Researcher: The target is a MarR family transcriptional regulator from Deferribacterales: MYDNEHLCMDLILNIRKINRLLDKYTKYLNQKYNITLPQLICLYEIKKERSINLTELTRHVNLNNSAITGIIDRLEMKGYVQRVKSGQDRRIINIELTEKGIDFVDRSFQVLEEDCFFEKNKFDEQAIIDLIKSIHKITDSIDPEVKKMKIN

The starting design is a 94-residue minibinder: PSAAELVAEALATGDDDARSAALGAVIEFAKGATPESGERLIREIKRGARERGVELTPERKVLIGDFVVDEFANYLPNDVVDAVTATLDEVIDQ

What is the site like?

Modeller: It is mostly helical. The target offers a polar stretch including R20, D23, K27, N30 and Q31, a nonpolar patch around L37, P38 and I41, and a mixed surface from L63 to K78. Every structure and outcome here is computed, with no experimental confirmation.

Researcher: With swaps numbered on the binder, how does D70E change binding?

Modeller: D70 is in helix 4, with unknown contacts because the starting design has no reliable placement on the target. The swap is predicted to erode binding. The longer acid leaves the placement uncertain, so no contact explains the loss.

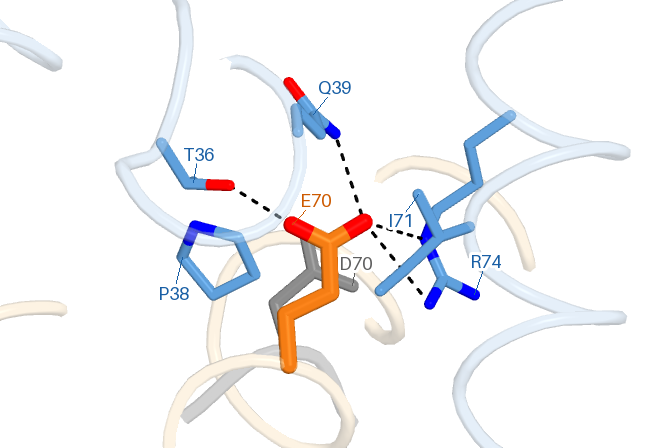
D70E is shown with the old side chain gray, the new one orange, and target T36, P38, Q39, I71 and R74 blue. Throughout, dashed lines are the polar contacts of just the one model drawn; the description keeps to bonds found in a majority of the models.

Researcher: Is D70T+N74M an improvement over the start?

Modeller: Both sit in helix 4, without assignable partners. No, it is a predicted step backward. The binder still has no clear position, and losing the acid cannot be separated from adding methionine.

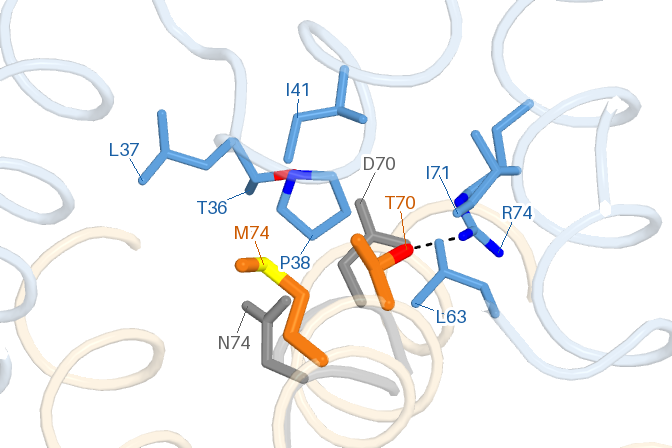
D70T+N74M is shown near target T36, L37, P38, I41 and R74.

Researcher: Is D16H predicted to be the better binder?

Modeller: D16 lies in helix 2, its contacts likewise unknown. No, it is predicted comparable. The docking remains unresolved, though this acid seems dispensable in the starting design.

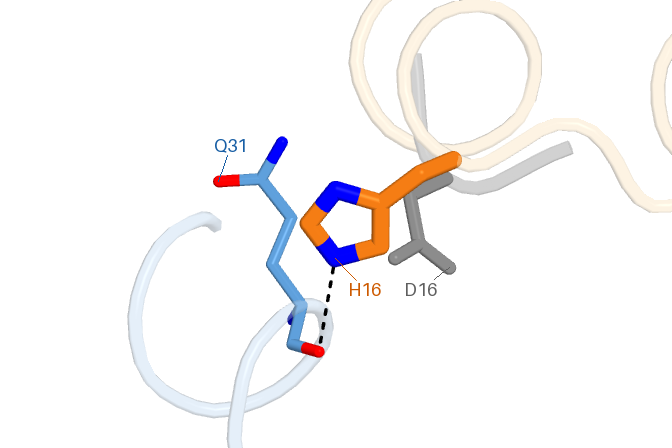
D16H is shown beside target Q31.

Researcher: What does D82I do to binding?

Modeller: D82 is in helix 5, with no partners I can trust. Modelled binding weakens. Isoleucine trades a charge for a branched hydrocarbon, but without a settled complex the cause is unclear.

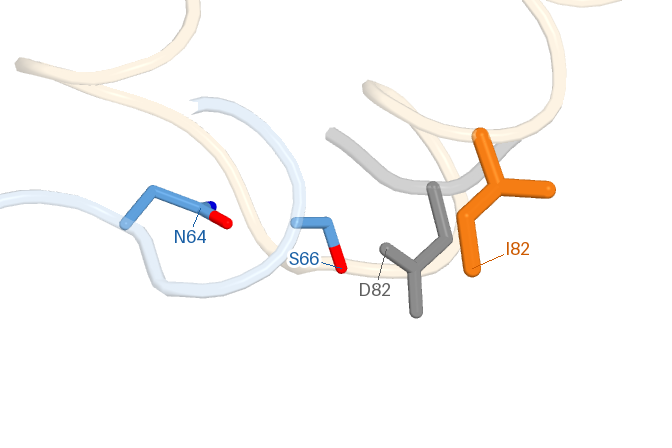
D82I is shown with target N64 and S66.

Researcher: Does F67S improve on the start?

Modeller: F67 belongs to helix 4, its contacts also undetermined. No, it is a predicted setback, and the placement stays doubtful. Small, polar serine may support the helix or its packing less well.

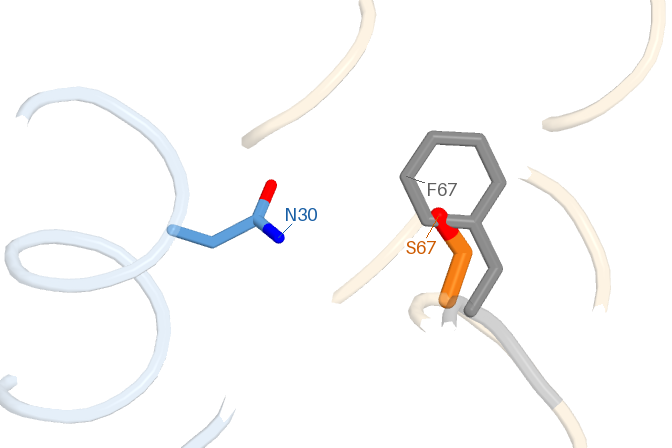
F67S is shown near target N30.

Researcher: Is L76A expected to bind better?

Modeller: L76 occupies the loop after helix 4, with no dependable view of its contacts. Yes, it is predicted better, and becomes the current lead. The binder now has a definable interface, although A76 makes no lasting target contact. A smaller side chain may let the neighbouring helices settle.

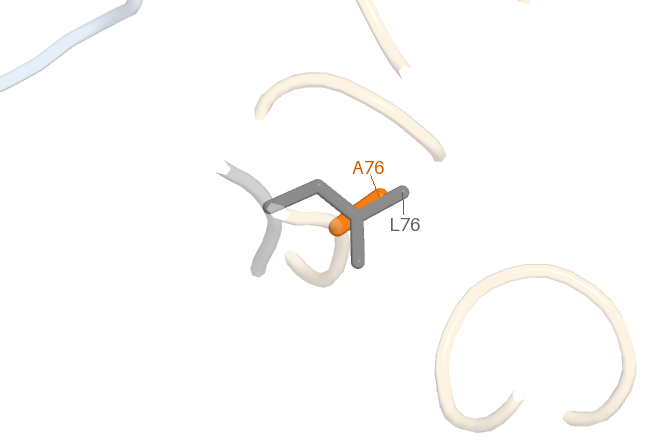
L76A is shown with no target residue close enough to draw.

Researcher: With L76A carried forward, how does L23K affect binding?

Modeller: L23, in helix 2, rests against target T26, K27 and N30. Predicted binding declines, and the placement becomes unreliable again. Leucine probably covers the nonpolar parts of those side chains, whereas lysine would bring a positive charge near target K27.

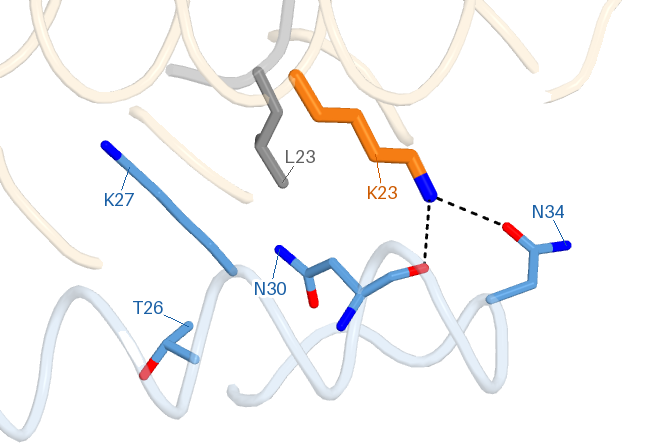
L23K is shown with target T26, K27, N30 and N34.

Researcher: Is Y75V+A76I an improvement over the current lead?

Modeller: Y75, in helix 4, lies against target D23 and hydrogen bonds to it, while A76 has no regular partner. No, it is a large predicted step backward, with no credible docking. Valine cannot make that bond, and isoleucine returns bulk to the loop. Either or both could be responsible.

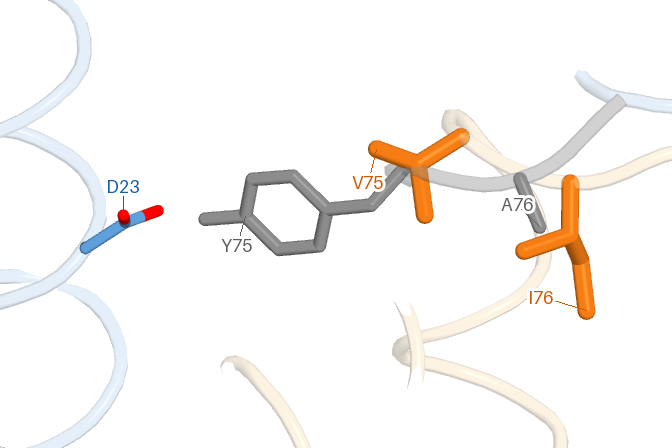
Y75V+A76I is shown with target D23.

Researcher: Is A73F predicted to be the stronger binder?

Modeller: A73, in helix 4, just grazes target L63 and A67. No, it is predicted far worse, and the binder loses its defined position. The space probably fits a methyl group but not an aromatic ring.

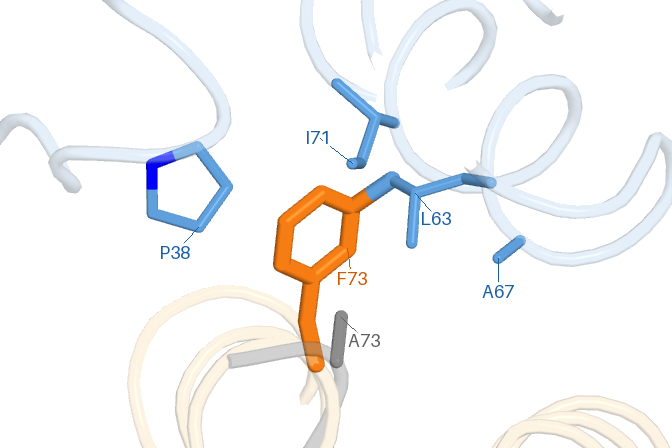
A73F is shown among target P38, L63, A67 and I71.

Researcher: How does N78L change binding?

Modeller: N78, in helix 5, nestles against target N64 and hydrogen bonds to it, including through backbone. The swap sharply erodes predicted binding, leaving no trustworthy arrangement. Leucine is similar in size but lacks the amide, which suggests that polar pairing matters here.

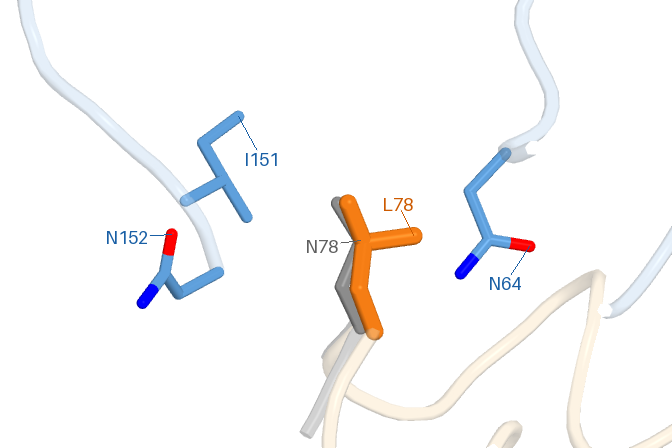
N78L is shown with target N64, I151 and N152.

Researcher: Does S20D improve on the current lead?

Modeller: S20, in helix 2, brushes target K27 and Q31. No, the prediction is on par, so serine stays. D20 forms a salt bridge with target K27, but the cost of stripping water from the charges may offset it.

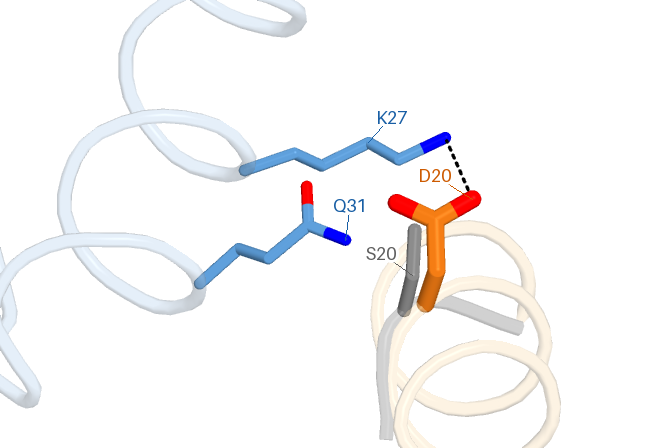
S20D is shown beside target K27 and Q31.

Researcher: Is L88H expected to be the better binder?

Modeller: L88, in helix 5, has no persistent contact with the target. Yes, it is predicted better, and the swap joins L76A in the current lead. H88 has no regular partner either, while binder D70 loses its packing against target P38, and binder N78 its packing against target N64. These contacts do not explain the gain.

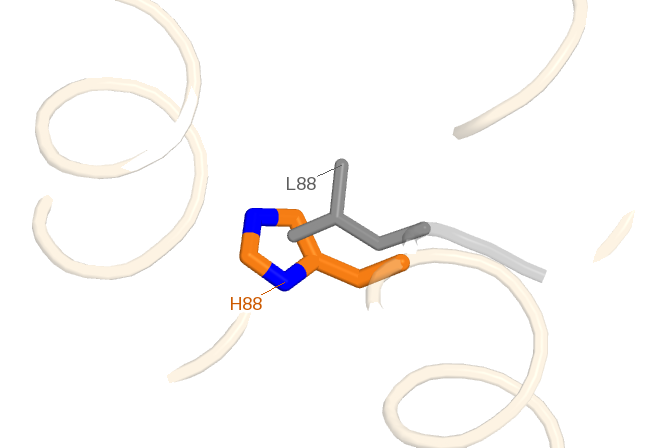
L88H is shown with no target residue within drawing range.

Researcher: What is the effect of F67L?

Modeller: In the current lead, F67 only skims target N30. The swap boosts predicted binding and is kept. L67 does not consistently reach the target, but binder I27 now leans on target K27. Leucine may preserve nonpolar packing within the binder that serine could not, though F67S is judged in a different background.

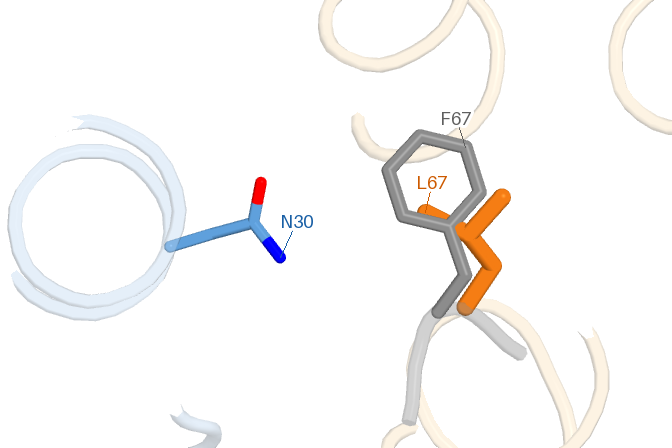
F67L is shown near target N30.

Researcher: Is E71G+N74M an improvement?

Modeller: In helix 4, E71 lightly touches target T26 and T36, and N74 sits against target P38. Yes, it is a predicted improvement, and both swaps enter the current lead.

G71 has no lasting partner, while M74 spans target L37, P38 and I41. Binder D17 gains a hydrogen bond to target Q31, and binder R19 bonds to that residue's backbone and presses against target N30. Packing is lost between binder L23 and I27 and target K27, and between binder D66 and target T36.

Flexible methionine plausibly suits the nonpolar patch, but neither swap is isolated. N74M also appears in the weaker D70T+N74M variant, so its company may matter.

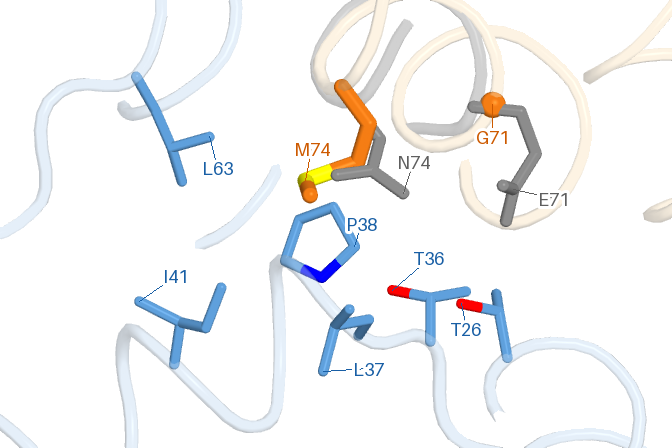
E71G+N74M is shown with target T26, T36, L37, P38, I41 and L63.

Researcher: Is S20D+N78P predicted to bind better?

Modeller: S20 now hydrogen bonds to the backbone of target K27 and rests on target Q31, while N78 hydrogen bonds to target N64. No, it is predicted worse.

D20 only grazes serine's former partners, and P78 has just a backbone hydrogen bond with target N64. Binder L23 and D66 regain their packing, but binder D17 loses its bond to target Q31, R19 its packing against target N34, and E28 its salt bridge with target R20. Since S20D alone is neutral in an earlier lead, I suspect the missing amide at 78, though serine's contacts have changed too.

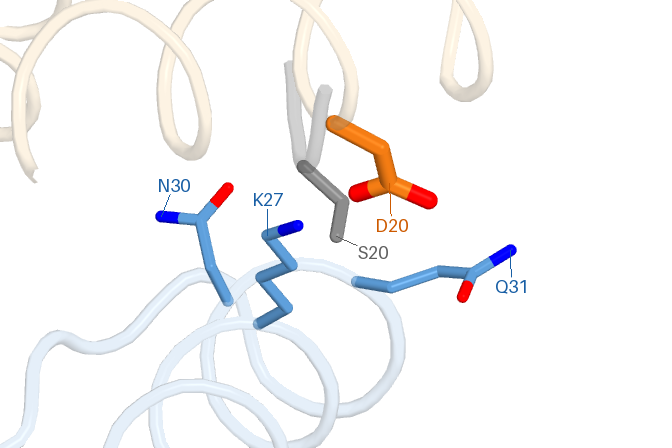
The S20D swap of this pair is shown with target K27, N30 and Q31.

Researcher: How does G32Y alter binding?

Modeller: G32, in helix 2, has no stable target partner. Predicted binding stays about as is, and glycine is retained. Y32 also makes no sustained contact, so the ring probably has little to contribute.

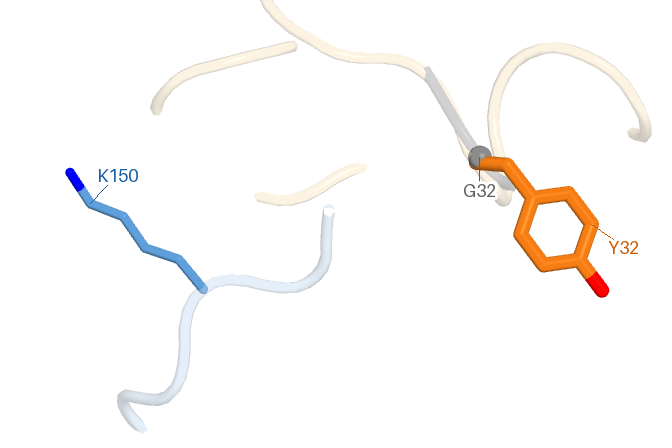
G32Y is shown near target K150.

Researcher: Is S20D+M74L an advance on the current lead?

Modeller: S20 engages target Q31 and the backbone of K27, and M74 covers target L37, P38 and I41. No, it is a predicted step backward.

D20 keeps the packing against target Q31 but loses the backbone bond, and L74 misses target I41. Binder D17 and R19 lose their hydrogen bonds to target Q31, and R19 another to target N34. In exchange, binder L23 and D66 recover their packing, and N78 adds a backbone bond with target N64. Leucine's shorter reach or aspartate's disturbance of the polar network could account for the decline.

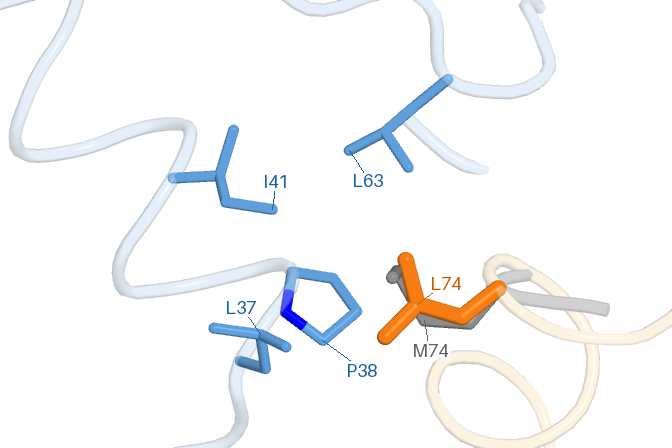
The M74L swap of this pair is shown with target L37, P38, I41 and L63.

Researcher: Which design is best overall?

Modeller: The variant carrying F67L+E71G+N74M+L76A+L88H is predicted to bind far better than the start, with a confidently modelled interface. Its sequence is: PSAAELVAEALATGDDDARSAALGAVIEFAKGATPESGERLIREIKRGARERGVELTPERKVLIGDLVVDGFAMYAPNDVVDAVTATHDEVIDQ

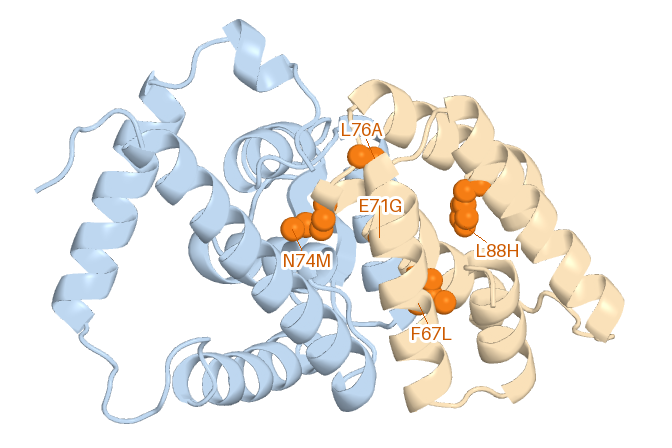
The final complex is shown with the target pale blue, the binder pale orange, and side chains that differ from the start as orange spheres.

Researcher: What does this target want from a binder?

Modeller: The predictions favor nonpolar contacts surrounded by matched polar groups, spread across three binder helices. In helix 2, they favor leucine at 23 against target T26 and N30, with D17, R19 and S20 hydrogen bonding along the target's K27 to N34 stretch. Binder E28 and K31 pair with target R20 and D23, respectively.

In helix 4, the favored design sets the acids D66 and D70 against target Q39 and R74, a long nonpolar M74 across target L37, P38 and I41, and Y75 against target D23. In helix 5, polar N78 and D82 bond to target N64, with D82 also reaching target S66. Several of these roles rest on modelled contacts or paired swaps alone.

Away from steady contact, the predictions favor leucine at binder position 67, alanine at 76 and histidine at 88. They disfavor bulk at 73, lysine at 23, and replacing the aspartates at 70 and 82 or the amide at 78. An added salt bridge from position 20 brings no predicted gain.